# Mutating a minibinder against the sensor protein SpaK

The target was the subtilin biosynthesis sensor protein SpaK from Roseburia.

Target sequence: MKYYTENELQNFRFEGAYIAETCAVNGIFEMILDNVTILPQNSCNRDIREMRANELKLKIREPEITAFVEEGYKVYDADGNLKEKKEDILIAAEDQAAKLKELEGCEIYSIEQEKGVYTVSIDTEDHTFMIKVSGSADAEEWDRFLSKD

Starting binder sequence: MSEEARRELEELIESTNPVKIRKEGLALIAEVLAEAAAEGGISEDDREVVARALRAIGYADKLSPEQREALEELQAALEALS

A model of the two together, with the target as the first chain:
């Protein structure tokens, strides 16, 4: 990859990116993302505006998945009455790698970091999955900048 | 409002799909209100359908700050229509 950043997660906008590939085995947590926004504050961004990248590789160093959840939800009618409630479904450790592979092609809702814990939220057509990954750093690699439309 | 748009809004109001409500609802309402403004107003029946859809979206758990702002703008736009 031509461009590299470390610990600049906050200088990207991942909302609306798509998951092209994932890998979460053997001490590795990596995703290849399409349609990532690169903010002007990014150390590789020489423009004064937002840019984009495809095939951006996100790596979490020394990763450990500490939660993987199909998030529950509540849906209300127009009068504020509860129509449906679903509880969280925890994804068992032995199923997590396979479940992450099933999320390829899905859209990123958000990727955030606080105190060494990365929270990756992913939308499917009808659910949101939340993955917490502890790690020592985030690293980002991509080949080129694309203009925003 | 077209019959197709009314059907889509009514399906949204009755939906239990939390991702669809959050992601598709605001865009659909924006389109309906833009069309109503271009036509010079909105019927009282159509206004009620749009208002119900906006309320249903407003109860969603995972609206982003940007989506919450968009919701408020659409509520104001509906109120401004004759």
């Amino acid at each position: 990859m031509k461009y590299y950043t470390e610990n600049e997660l906050q200088n990207f906008r991942f909302e609306g990116a798509y998951i092209a590939e994932t890998c979460a085995v053997n001490g590795i947590f990596e995703m290849i993302l399409d349609n990532v926004t690169i903010l002007p504050q990014n150390s590789c961004n020489r423009d004064i505006r937002e840019m984009r990248a495809n095939e951006l590789k996100l790596k979490i160093r020394e990763p450990e998945i500490t939660a993987f959840v199909e998030e529950g939800y509540k849906v209300y009618d127009a009068d504020g009455n509860l129509k449906e409630k679903k509880e969280d479904i925890l994804i068992a450790a032995e199923d997590q790698a396979a479940k992450l592979k099933e999320l390829e092609g899905c859209e990123i809702y958000s990727i955030e970091q606080e105190k060494g814990v990365y929270t990756v939220s992913i939308d499917t057509e009808d659910h949101t999955f939340m993955i917490k990954v502890s790690g020592s750093a985030d690293a980002e690699e991509w080949d080129r900048f694309l203009s925003k439309d | 409002m077209s019959e197709e748009a009314r059907r889509e809004l009514e399906e949204l109001i009755e939906s239990t799909n939390p991702v669809k409500i959050r992601k598709e609802g605001l865009a659909l309402i924006a389109e309906v209100l833009a069309e109503a403004a271009a036509e010079g107003g909105i019927s009282e029946d159509d206004r009620e359908v749009v208002a119900r859809a906006l309320r249903a979206i407003g109860y969603a758990d995972k609206l982003s700050p940007e989506q919450r702002e968009a919701l408020e703008e659409l509520q104001a736009a509906l109120e401004a229509l004759s």

All structures were modelled, and every verdict on binding was predicted from those models rather than measured.

## Binder helix 2

The first candidate, R22→Q, was predicted to bind the target far less avidly than the starting design. Binder R22 had rested against target Y109, formed a salt bridge with target D123 and hydrogen-bonded to target T128. Glutamine is shorter and uncharged, so it probably could not do the same jobs. The model did not settle on a reliable placement for this candidate, leaving no new contacts to interpret.

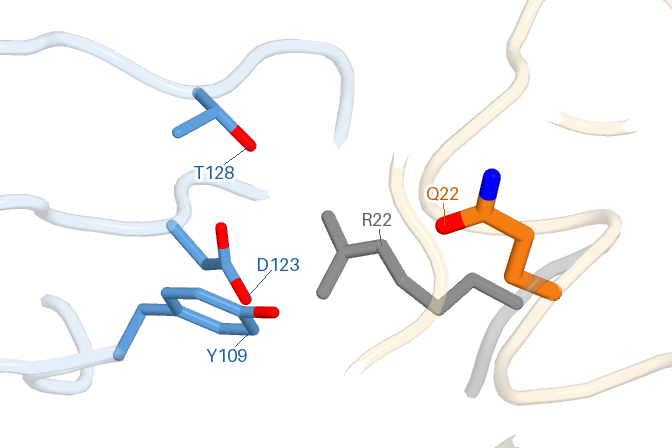
Binder R22→Q beside target Y109, D123 and T128, with the old side chain in gray, the new one in orange and target residues in blue. Here and below, any dashes link polar atoms that lie close in one sampled model; some don't hold up in repeat predictions, and the text doesn't count them.

For P18→F, there was reason to expect weaker binding. Phenylalanine lay against target Y73 and V75, as proline had. Elsewhere, binder K23 lost its salt bridge to target D123, while binder K62 and Q67 gained hydrogen bonds. A compact, rigid proline may suit the start of this helix better than a bulky ring that found no additional partners.

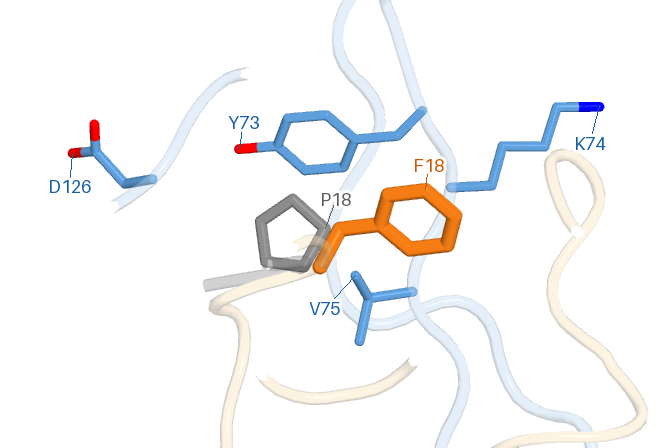
Binder P18→F with target Y73, K74, V75 and D126.

## The binder's loops

S64→R was evaluated next, and the predicted verdict was a gain. Binder S64 had only grazed target Y109. Arginine reached along both target E15 and Y109 and hydrogen-bonded to the Y109 backbone. Binder K62 also settled against Y109, and binder E66 no longer sat near the like charge of E15. A long, positive side chain plausibly suited this mixed acidic and aromatic surface. The mutation was carried forward.

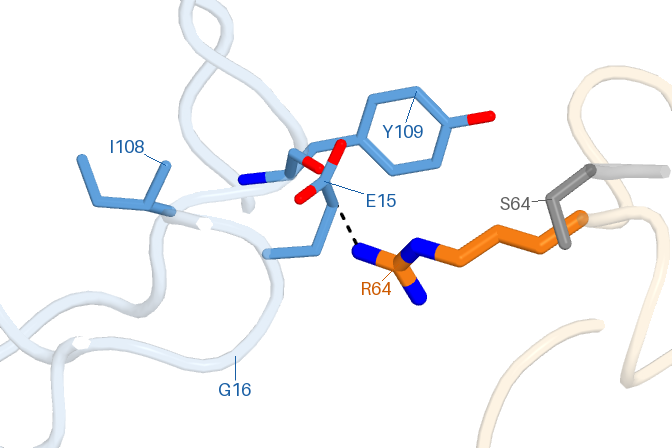
Binder S64→R with target E15, G16, I108 and Y109.

Under K62→R, predicted affinity fell far below that of the best design so far. Arginine kept the salt bridge to target E71 and the backbone hydrogen bond to target Y109, adding a salt bridge to target D88 and a hydrogen bond to the backbone of target G72. However, lysine's close fit against target Y109 and T128 was gone, and binder P18 came away from target V75. That fit may have been worth more than the added polar bonds.

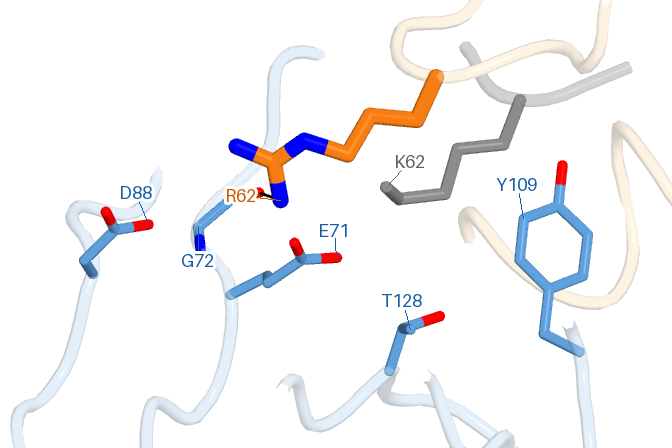
Binder K62→R with target E71, G72, D88, Y109 and T128.

The T16→I candidate, altered in the loop before helix 2, was expected to bind less avidly than the best design so far. Isoleucine still touched target E84 but, having no hydroxyl, lost threonine's hydrogen bond to it. Binder N17 also lost its bond to the backbone of target E125, and binder P18 its contact with target V75. New hydrogen bonds from binder R64 and Q67 to target Y109 apparently did not compensate.

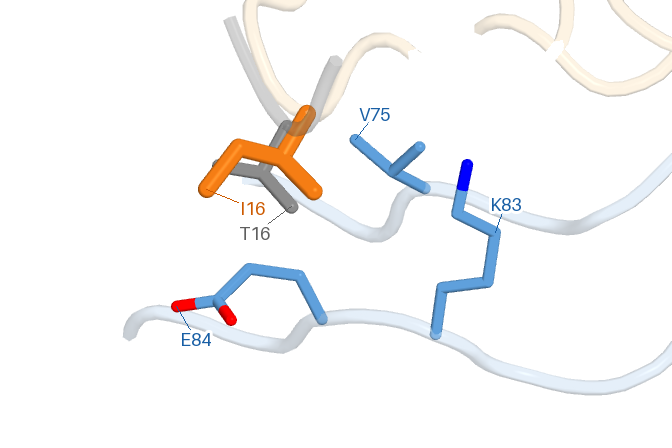
Binder T16→I with target V75, K83 and E84.

## Binder helices 3 and 1

There was reason to expect that R55→L, in helix 3, made binding much weaker. Binder R55 had both touched target A78 and hydrogen-bonded to its backbone. Leucine preserved the contact, but its hydrocarbon side chain cannot donate a hydrogen bond. Binder K62 also shifted from target Y109 and T128 toward E71, and binder P18 left target V75, so the missing bond was only one possible cause.

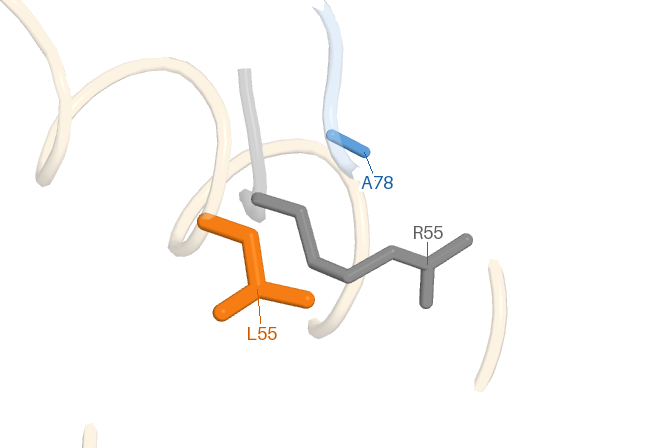
Binder R55→L with target A78.

For I13→Y, in helix 1, the computed verdict was a large loss. The hydrogen bond to target K83 came from the binder's backbone and survived. The losses lay elsewhere: binder P18, V19 and K62 no longer rested against target V75, E125 and Y109, respectively. The local contact did not explain the result, although the larger ring may have disturbed how the binder's helices sat together.

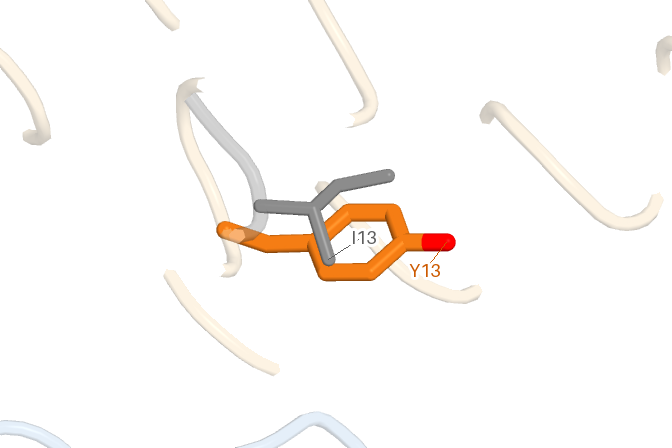
Binder I13→Y, with no target residue near enough to be drawn.

Under R55→A, modelled affinity went down sharply. Like leucine, alanine stayed in contact with target A78 without bonding to its backbone, and binder K62 again lost its snug contact with target Y109. With a large and a small nonpolar residue both faring badly, the likeliest reading was that this position needed arginine's long, hydrogen-bonding side chain.

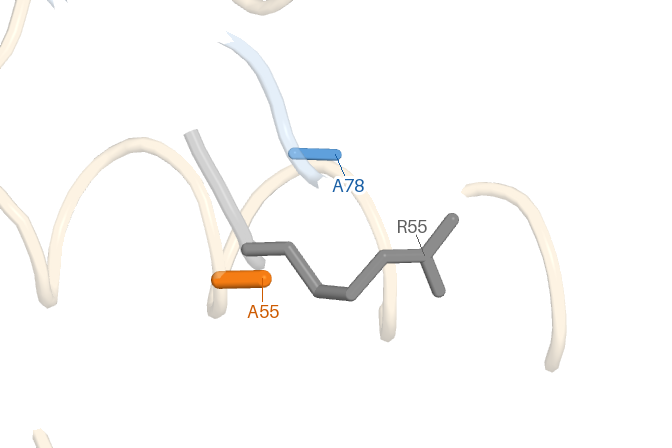
Binder R55→A with target A78.

The A56→V candidate was predicted to bind far more avidly than the best design so far. Binder A56, in helix 3, had scarcely reached target A78, whereas valine fitted against both D77 and A78 in that target loop. Its extra methyl groups probably filled space that alanine had left open. Binder R55 stopped leaning on A78 but kept its hydrogen bond, consistent with that bond being its more useful role. V56 was carried forward alongside R64.

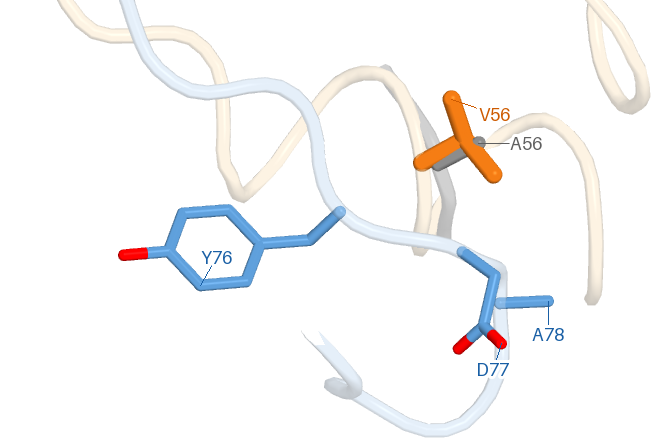
Binder A56→V with target Y76, D77 and A78.

## The interface margins on helices 4 and 1

With E66→S, in helix 4, the expectation was weaker binding. Binder E66 had held no lasting contact with the target, and serine only brushed target E15. Binder R64 gained a salt bridge to E15, while binder T16 lost contact with target K83. Removing a negative charge near an acidic target residue would ordinarily seem helpful, and these contacts did not clearly account for the decline.

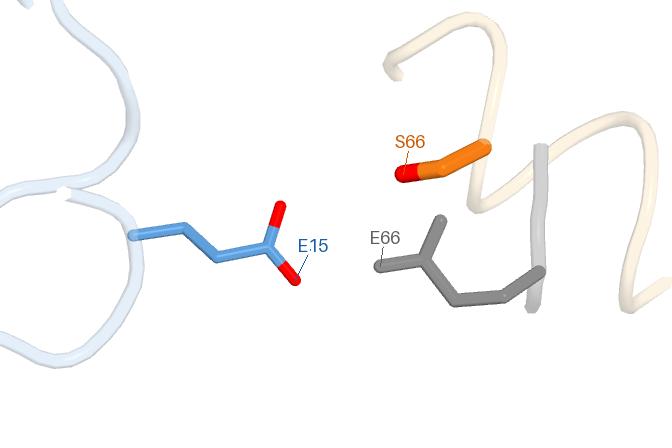
Binder E66→S with target E15.

E11→A, in helix 1, was assessed, and the predicted verdict was neutral. Neither glutamate nor alanine engaged the target consistently, and no other contacts changed. Alanine is well suited to a helix, which may be why it was tolerated. The best design so far kept E11.

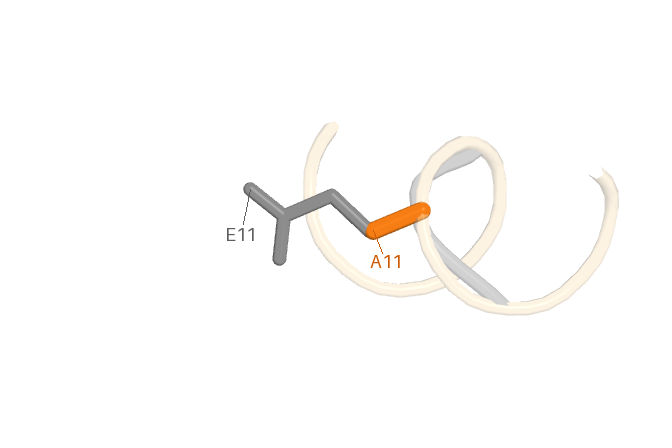
Binder E11→A, with no target residue near enough to be drawn.

Under Q67→D, in helix 4, computed affinity went down. Binder Q67 had lacked a regular partner on the target. Aspartate hydrogen-bonded to target Y109 but brought a negative charge close to target E15. Binder K62 and R64 gained hydrogen bonds, yet K62 no longer lay against Y109, and target K83 lost its salt bridge with binder E14 and its contact with binder T16. Charge repulsion and these shifts may together have outweighed the new bonds.

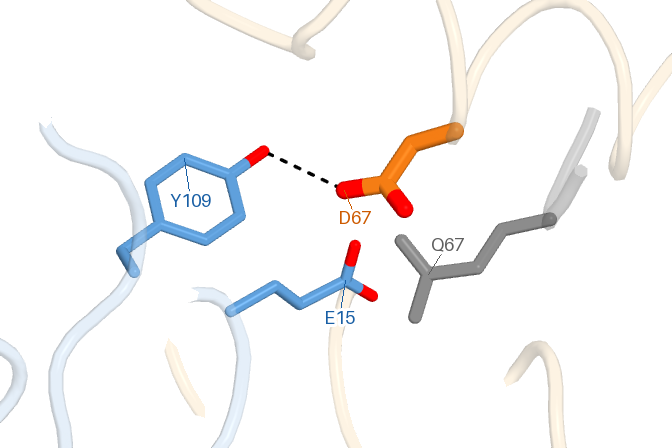
Binder Q67→D with target E15 and Y109.

The E14→A candidate, altered in helix 1, was expected to bind about as well as the best design so far. Alanine gave up the salt bridge to target K83 but retained the hydrogen bond made by the binder's backbone. The salt bridge therefore seemed to add little, as is common for charge pairs exposed to water. The mutation was not kept.

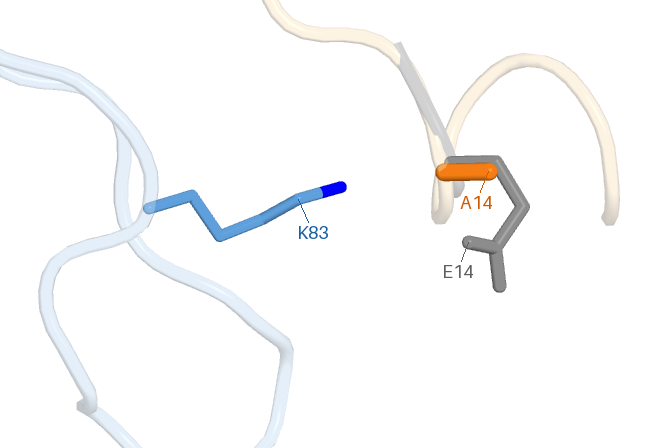
Binder E14→A with target K83.

## Helices 2 and 3 and their adjoining loops

There was reason to expect that D61→P made binding neither stronger nor weaker. Both residues at this loop position only skimmed target Y73 and K74. Binder I21 lost contact with target V75 at no evident cost. The loop apparently accommodated proline's restricted backbone, but the best design so far retained D61.

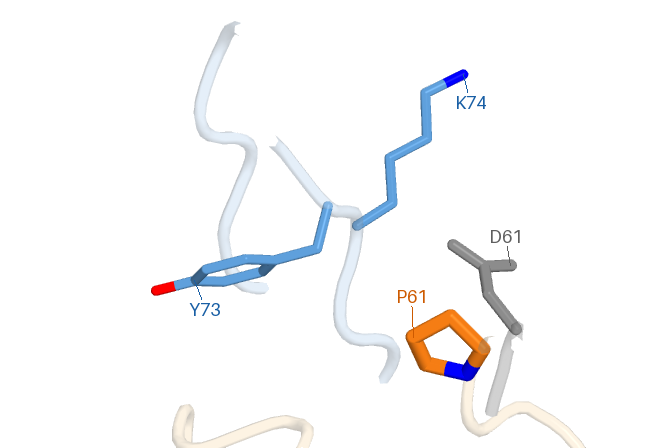
Binder D61→P with target Y73 and K74.

For T16→M, the modelled verdict was a loss. In the best design so far, binder T16 touched target K83 and E84 and hydrogen-bonded to E84. Methionine kept only the K83 contact. Binder S15 gained a backbone hydrogen bond to K83, while binder E14 lost its salt bridge and binder I21 left target V75. Both isoleucine and methionine had now removed the bond to E84 and fared worse, suggesting that threonine's hydroxyl mattered.

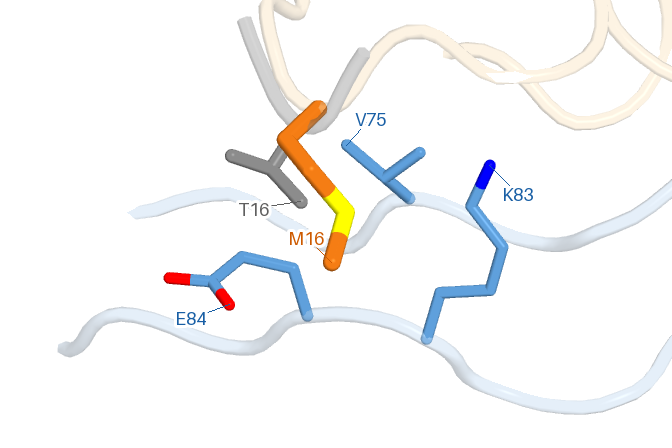
Binder T16→M with target V75, K83 and E84.

Under R22→H, predicted affinity dropped steeply. Histidine still lay against target Y109, but it replaced the salt bridge to target D123 with a hydrogen bond and made none to target T128. Binder K62 shifted from Y109 and T128 toward target E71 and G72, and binder E66 came near the like charge of target E15. Histidine is shorter than arginine and mostly neutral, so this result, like that for glutamine, pointed to a need for reach and positive charge.

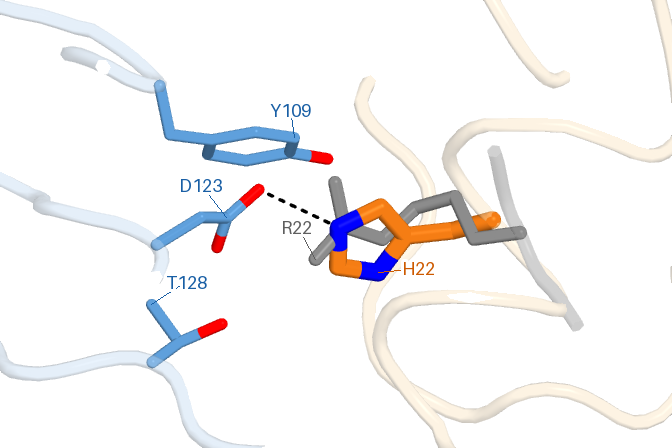
Binder R22→H with target Y109, D123 and T128.

The Y59→N candidate, altered in helix 3, was predicted to bind less avidly than the best design so far. Tyrosine had covered target Y76 and G80. Asparagine kept Y76 and hydrogen-bonded to the backbone of target D77, but lost G80. Binder R55 leaned on target A78 again, while binder E14 lost its salt bridge and binder K62 its contact with target T128. The broad aromatic surface probably offered more than the new hydrogen bond.

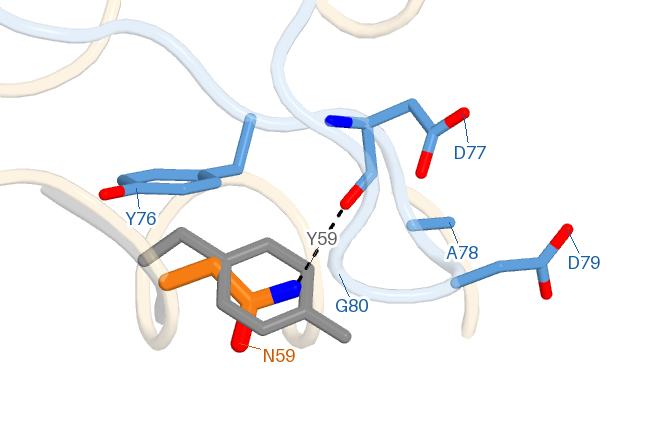
Binder Y59→N with target Y76, D77, A78, D79 and G80.

## The whole interface

The best design overall carried S64→R and A56→V. It was predicted to bind far better than the starting design, and its interface was modelled with confidence.

Final binder sequence: MSEEARRELEELIESTNPVKIRKEGLALIAEVLAEAAAEGGISEDDREVVARALRVIGYADKLRPEQREALEELQAALEALS

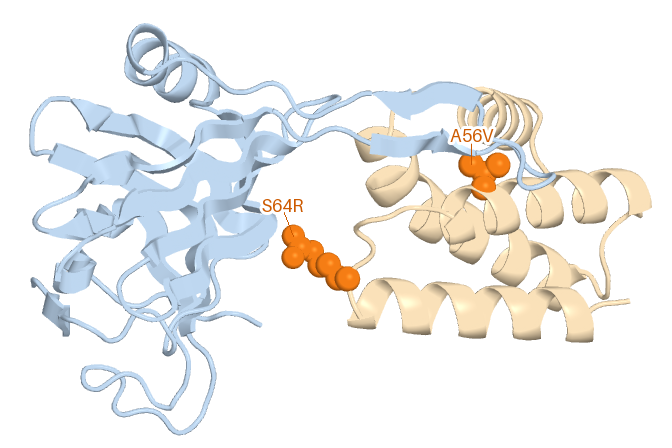
The final complex, with the target in pale blue, the binder in pale orange and the mutated binder side chains V56 and R64 as orange spheres.

The predictions favored long, positive binder side chains around target Y109: arginine at 22 to reach target D123 and T128, lysine rather than arginine at 62 to pair with target E71 while lying against Y109 and T128, and arginine at 64 beside target E15. Along target Y76 to G80, they favored binder arginine at 55 to bond with the target backbone, a compact branched valine at 56 and an aromatic tyrosine at 59. A hydroxyl-bearing threonine at binder position 16 suited target E84, and proline at 18 suited target Y73 and V75. Binder N17, V19, I21, K23 and R52 also made contacts, but their preferences went untested.

The predictions argued against shorter, neutral residues at binder positions 22 and 55, nonpolar ones at 16, bulky rings at 13 and 18, serine at 66 and aspartate at 67. Positions 11, 14 and 61 tolerated the mutations tried. Overall, the models favored extending side chains that only just reached the target, and disfavored new polar bonds that came at the expense of an existing close fit.